# Editing a nanobody against Parachlamydia thioredoxin 1

The target was thioredoxin 1 from Parachlamydia sp. AcF125, a member of a family of small thiol-disulfide exchange proteins.

Target sequence: MHARGFFLALFLMIGTVNFASDISPKAFSVEGKTISPIEEIGEQNFSIKIEKGYVVVEFFAHWCGSCQAFEPIFTKVAQDMQESVTFYKVDIDTSWSLVEQYGVENIPTLIIFRGGIEASRHASEMAEESLREFILANF

The site combined helical residues (I92, D93, T94, W96, V99 and E100) with loop residues (W63 and V104 through I107), giving a hydrophobic surface interspersed with acidic groups. The binder was a 114-residue nanobody, numbered here sequentially rather than by an antibody scheme.

Starting sequence: DVQLQESGGGLVQAGGSLRLSCAASGSISSFWWTGWWRQAPGKEREFVARISHGGIISLADSVKGRFTISIDSAENTLALQMNRLKPEDTAVYYCFASSGRKYWGQGTQVTVSS

Predicted structure:
Amino acid sequence: MHARGFFLALFLMIGTVNFASDISPKAFSVEGKTISPIEEIGEQNFSIKIEKGYVVVEFFAHWCGSCQAFEPIFTKVAQDMQESVTFYKVDIDTSWSLVEQYGVENIPTLIIFRGGIEASRHASEMAEESLREFILANF
Amino acid sequence: DVQLQESGGGLVQAGGSLRLSCAASGSISSFWWTGWWRQAPGKEREFVARISHGGIISLADSVKGRFTISIDSAENTLALQMNRLKPEDTAVYYCFASSGRKYWGQGTQVTVSS
């Protein structure tokens, strides 16, 4: 009896064991809330927080309508990219010196830092597709 | 185009008080920050006070405890209450506003005699 071909078929069936697939981690809730991957930073910790890696910073204000409309888009992209990209936001109400230092003239404004050095910026909110392209263009 | 107009300057004796006002041609609550800077003769313009749209106040160390900054939304004005004035407070006081782009008033003279 030549079971060799039969074992080969079993190996093909075993390929489905790649179900170990699984379970990609996803954002999860704590106490029924999704944890945002975007940390708010300010004047006292900005320089150290942007010092290393690939960092995206949003300059925003709580009273800014376009900032409010952009936040779900920014949060979704941050959740999807947090393994490779670090995301921060800066409240312009409390960080006057950073707004002046970086010449921020519109909100929301995104600035990308690579190893603490500004690589690119975009003034105004973006659709999700444009935001992903903006972040990926500087990888 | 934004225009800023200061008023309330004048001559006052040391220890006295003045209240400066700044009127804006647009809504003052639309700016990210509003504030006051001053320039004494022969000196560079220096920061005095600012207030953010969200209500965060900053004061120069030299005026803390003596000056108060406020916005009157009903009258659409920025105010600087200056108490216990000193001769070294003598300067031209400039209203300042910013929404990224910066705007300055023409200045009002404050003279504090000893």

All structures and binding effects below were computed, and none is an experimental finding. Each mutant was made from and compared with the reference, meaning the best design up to that point.

## R50G

R50G, in CDR2, made a far poorer predicted binder. The arginine had lain against target W96, and with glycine no reliable complex could be modelled. A long side chain can cover an indole face, so its removal probably cost useful packing.

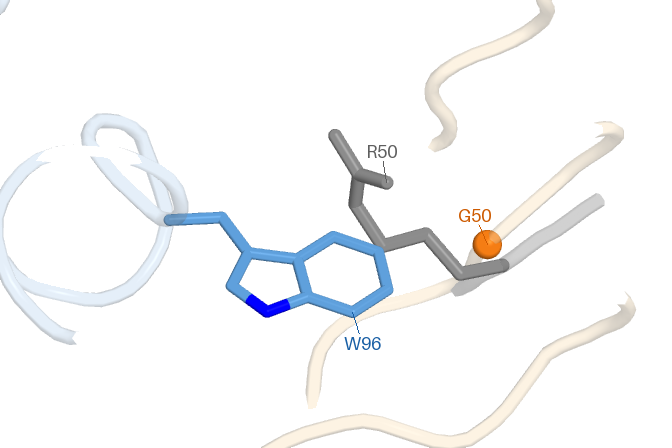
R50G beside target W96, with the old side chain in gray, the new one in orange and target residues in blue. Each close-up shows one of several predicted models, with close polar atoms joined by dashes; the text goes by what most predictions agree on, which may be fewer bonds.

## H53R

H53R, also in CDR2, outperformed the starting design in silico and became the reference. Both side chains packed against target W63, so the contacts alone did not explain the gain. Arginine may offer a cation-π interaction with the indole, or a favorable charge near target D93.

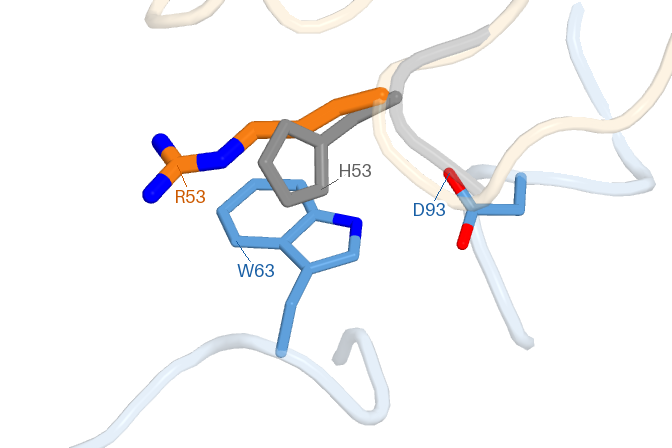
H53R with target W63 and D93.

## S52V

S52V was computed to be strongly unfavorable. This CDR2 serine had nestled against target D93 and hydrogen-bonded to it, whereas the mutant had no dependable binding mode. Valine cannot donate that bond, and it would put a branched hydrocarbon beside a carboxylate.

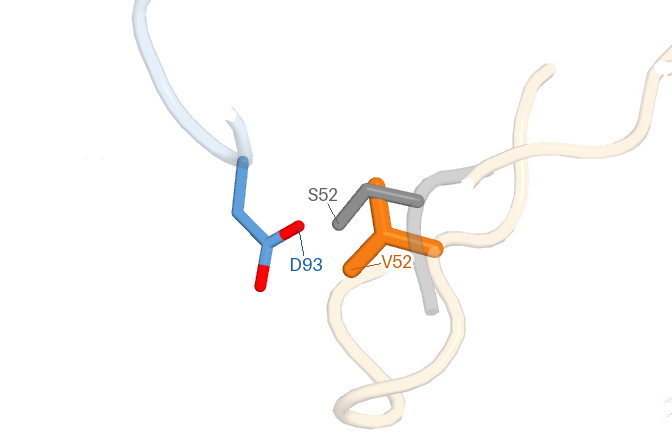
S52V with target D93.

## R53V and G54A

Together, R53V and G54A ranked far worse. Valine still met target W63, but the backbone hydrogen bond from position 54 to target D93 disappeared, leaving alanine only grazing those two residues. Binder I56 also left target T94. The loop may have shifted, though neither edit could be blamed individually.

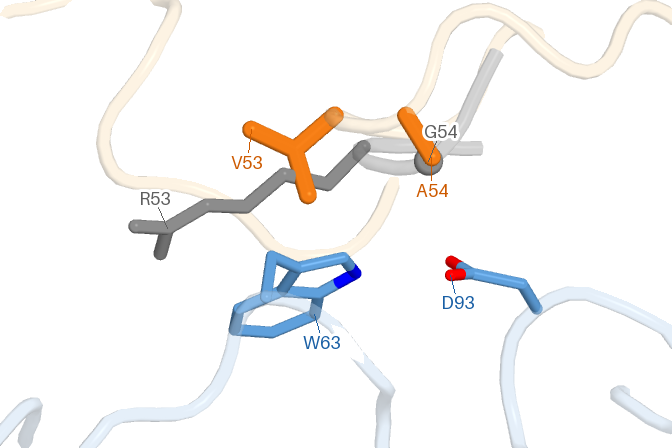
R53V and G54A with target W63 and D93.

## G54I

G54I alone was expected to reduce affinity sharply. Isoleucine packed against target D93, but the glycine's backbone hydrogen bond was gone, as were the bond from binder S52 to D93 and the contact of binder I56 with target T94. This turn probably needs glycine's small size or backbone freedom.

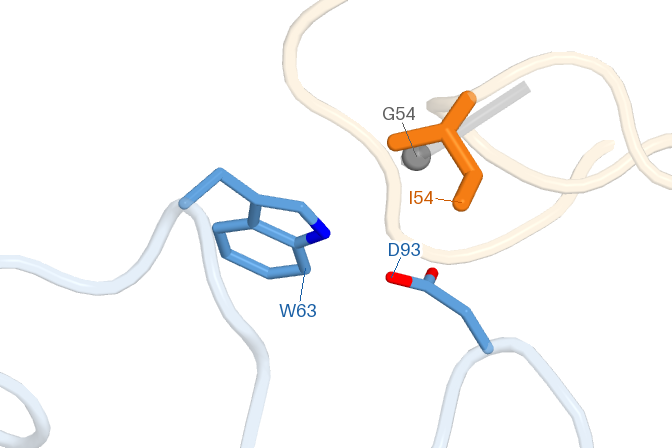
G54I with target W63 and D93.

## F96L

F96L, in CDR3, ranked about level with the reference and was not kept. The binder's phenylalanine had touched target W96, while leucine made no lasting contact. That aromatic pairing apparently contributed little.

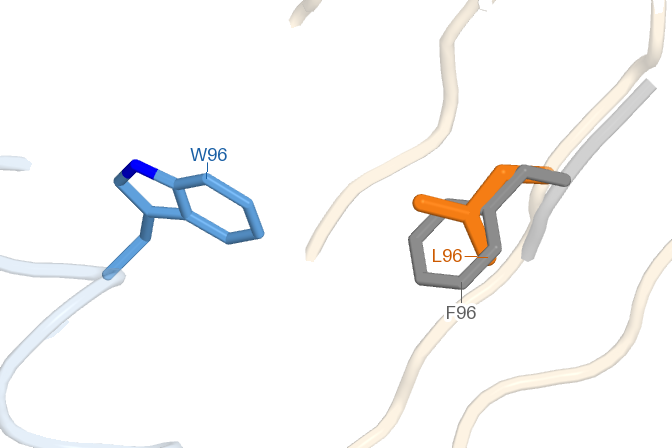
Binder edit F96L with target W96.

## W33V and S99N

The pairing of W33V in CDR1 with S99N in CDR3 was computed to be favorable, and both were carried forward. The tryptophan had covered target I92, W96 and V99, but valine reached only W96. Binder W32 and S98 settled against that indole as binder F96 withdrew, and W32 lost target V99 and V104. Asparagine, like serine, merely brushed target E105. Repacking may have helped, but the credit could not be divided.

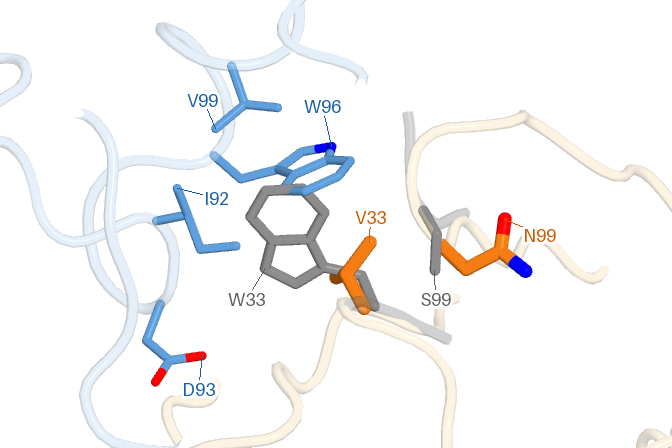
W33V and S99N with target I92, D93, W96 and V99.

## R50H and F96L

Combining R50H with F96L gave a poorer predicted binder. Histidine scarcely reached target W96, and leucine lost what little contact the phenylalanine still had there. Binder K102 formed a salt bridge with target E100, which did not compensate. Since F96L had been neutral in an earlier background, the shorter residue at 50 was the likelier cause.

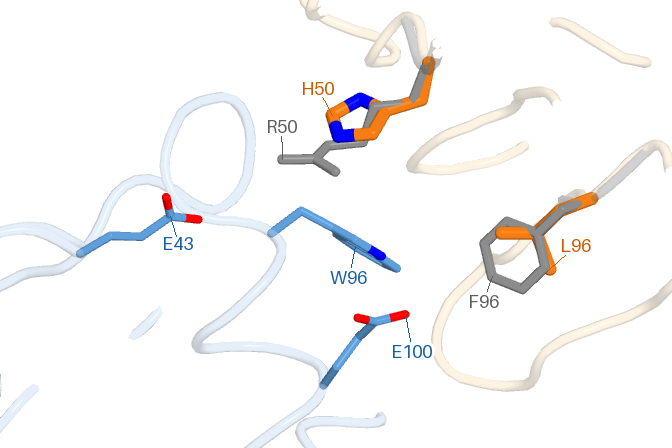
R50H and F96L with target E43, W96 and E100.

## R53G

R53G underperformed badly in silico. Glycine only skimmed target W63 and D93, where arginine had packed against the tryptophan, and binder I56 lost target T94. The side chain at 53 may therefore help seat the rest of CDR2.

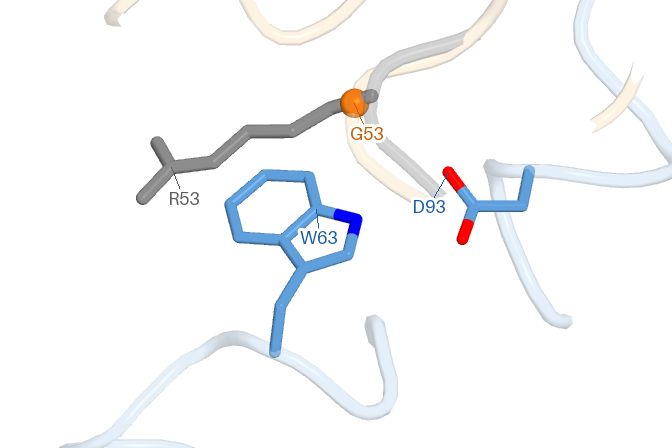
R53G with target W63 and D93.

## R53D and S98M

The mutant carrying R53D and S98M ranked far worse. The old residues had rested on target W63 and W96, respectively, and the new pair yielded no trustworthy complex. Aspartate could be repelled by target D93 and methionine could crowd W96, but these possibilities were not separated.

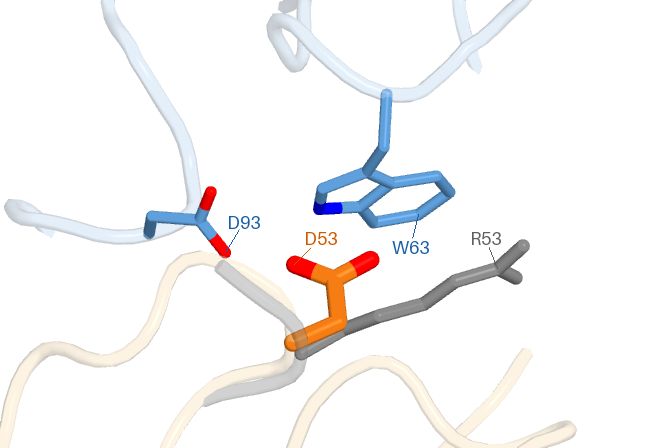
R53D with target W63 and D93, the mutant laid onto the earlier design's pose.

## S58E

S58E left predicted binding essentially unchanged and was set aside. This CDR2 serine had no persistent target contact. Glutamate brought a like charge near target E43 without evident cost, perhaps because solvent screens charges at the rim.

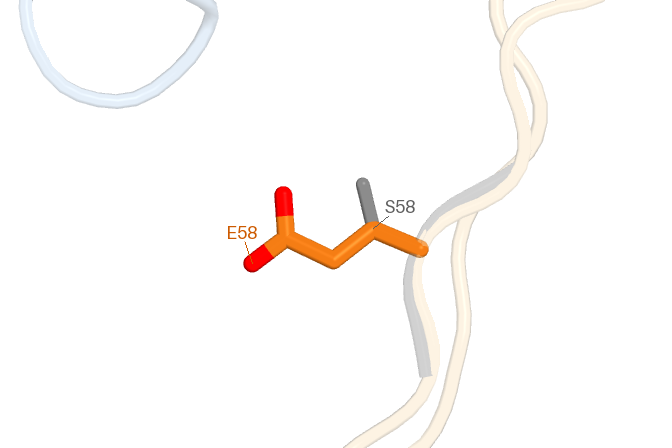
S58E, with no target residue close enough to be drawn.

## S52Y and I56V

S52Y with I56V was expected to reduce affinity greatly. Serine had hydrogen-bonded to target D93, and isoleucine had packed against D93 and T94. The mutant could not be placed with confidence. An oversized ring at 52 was a plausible cause, although shortening residue 56 might also have mattered.

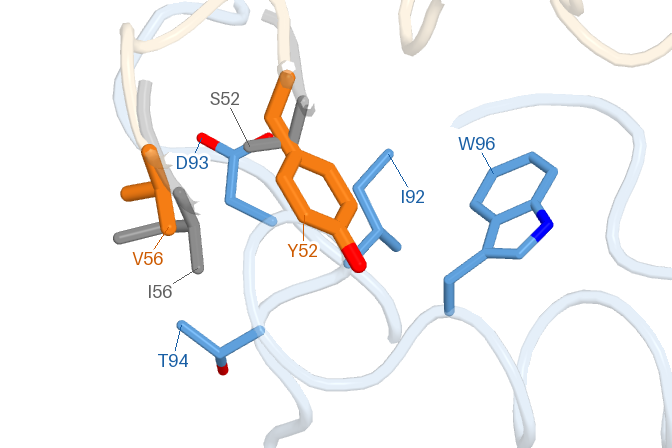
S52Y and I56V with target I92, D93, T94 and W96.

## S52G

S52G ranked worse. Without the hydroxyl, the hydrogen bond to target D93 vanished and only a glancing contact remained, while binder I56 came away from target T94. Small size apparently let the complex form but could not replace the serine's bond.

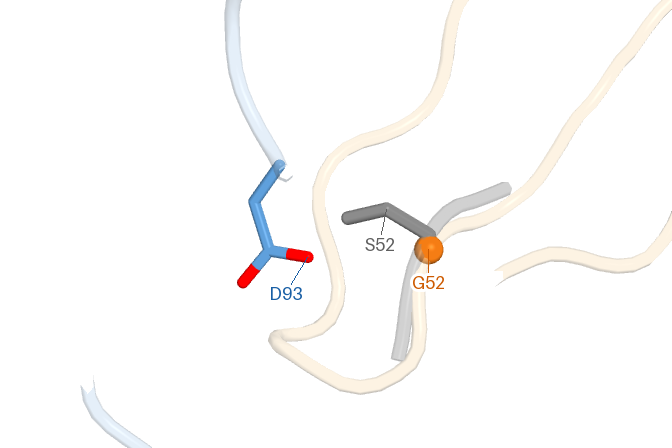
S52G with target D93.

## R53M

R53M was computed to be unfavorable. Methionine preserved the packing against target W63, so a long, flexible side chain was evidently not the whole requirement. Arginine's positive charge or flat guanidinium group probably added something.

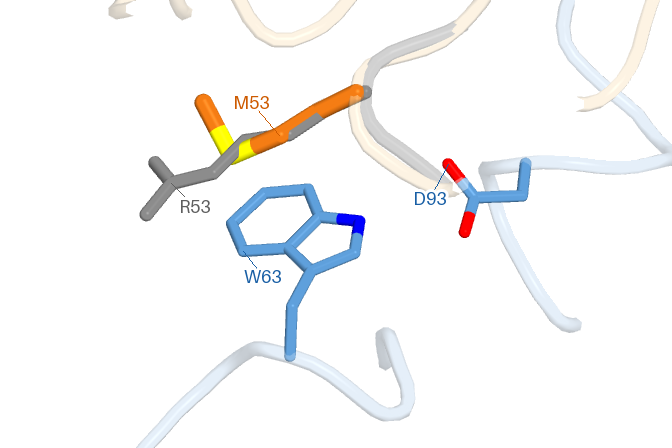
R53M with target W63 and D93.

## S52Y

On its own, S52Y was a much poorer predicted binder. The serine's bond to target D93 gave way to a model with no settled pose, showing that this edit was disruptive even without I56V. Tyrosine has a hydroxyl, but probably holds it too far out on too bulky a ring.

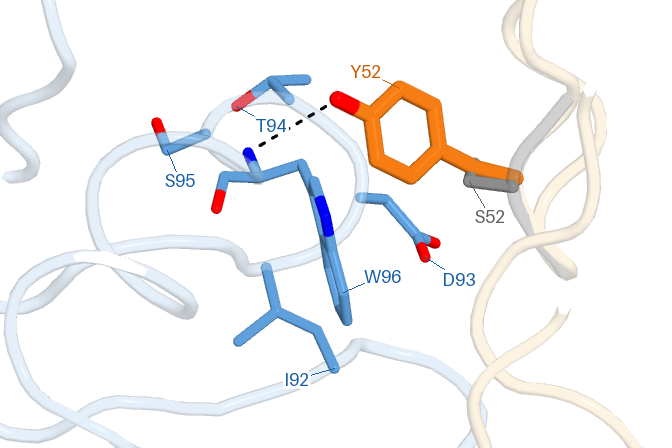
S52Y with target I92, D93, T94, S95 and W96.

## V33Y

V33Y was expected to enhance affinity and became the reference. Where valine had met only target W96, tyrosine packed against I92, W96 and V99 and hydrogen-bonded to the I92 backbone. Binder K102 gained the salt bridge to target E100, while binder W32 and S98 released W96. The ring seemed to fill the hydrophobic patch while its hydroxyl satisfied a polar backbone group.

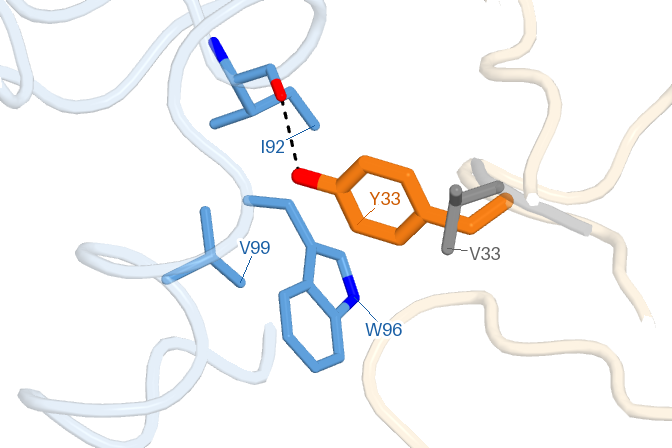
V33Y with target I92, W96 and V99.

## W32Y and R53E

W32Y and R53E jointly underperformed by a wide margin in silico. The CDR1 tryptophan had spanned target W63, I92 and V104 through I107, with the arginine also on W63. No convincing pose remained. The smaller ring, the reversed charge near target D93, or both could have been responsible.

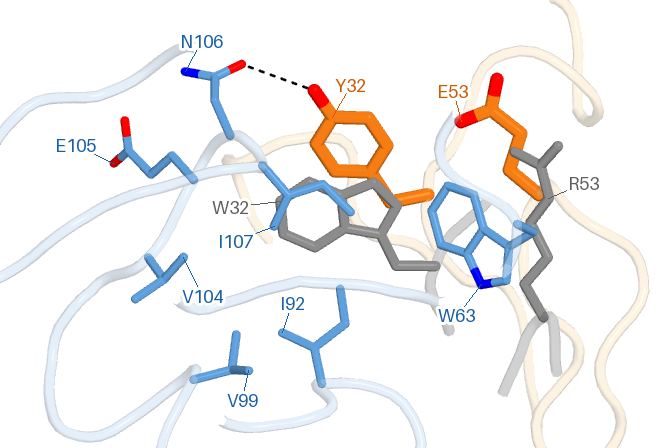
W32Y and R53E with target W63, I92, V99, V104, E105, N106 and I107.

## Y33I

Y33I ranked worse. Isoleucine kept only target W96, giving up V99 and both the packing and the backbone hydrogen bond at I92. Binder W32 and S98 returned to W96, and the salt bridge from binder K102 to target E100 broke. The resemblance to the valine arrangement suggested that branched aliphatic residues lack the reach and polar tip useful here.

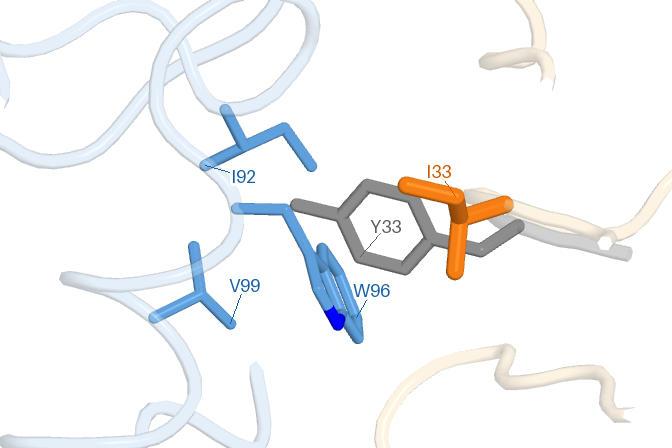
Y33I with target I92, W96 and V99.

## The final design

The best design was the V33Y mutant, which differed from the start by W33Y, H53R and S99N. It ranked far better than the starting nanobody, and its interface was predicted with confidence.

Final sequence: DVQLQESGGGLVQAGGSLRLSCAASGSISSFWYTGWWRQAPGKEREFVARISRGGIISLADSVKGRFTISIDSAENTLALQMNRLKPEDTAVYYCFASNGRKYWGQGTQVTVSS

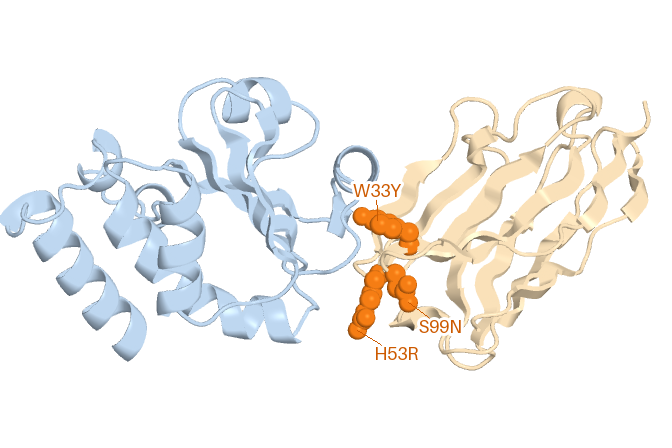
The whole final complex, with the target in pale blue, the binder in pale orange and side chains that differ from the start as orange spheres.

## What this target wants from a binder

The predictions favored a CDR2 fitted closely around target D93, with serine at binder position 52 and glycine at 54 supplying hydrogen bonds and I56 lying against target D93 and T94. They also favored arginine at 50 against target W96 and at 53 against target W63.

In CDR1, the preferred residue at 33 was tyrosine, which combined aromatic packing on target I92, W96 and V99 with a backbone hydrogen bond. Binder W32 covered target W63, I92 and the V104 to I107 loop, although it was never edited alone. Binder K102 paired with target E100, but that bridge did not guarantee a better ranking. Binder positions 58 and 96 tolerated the single edits tried, and the contribution of N99 remained unresolved.

The predictions argued against replacing binder S52, enlarging G54, shortening either arginine, or exchanging Y33 for a branched aliphatic residue. Acidic residues at 53 also looked risky, though they were seen only alongside other edits.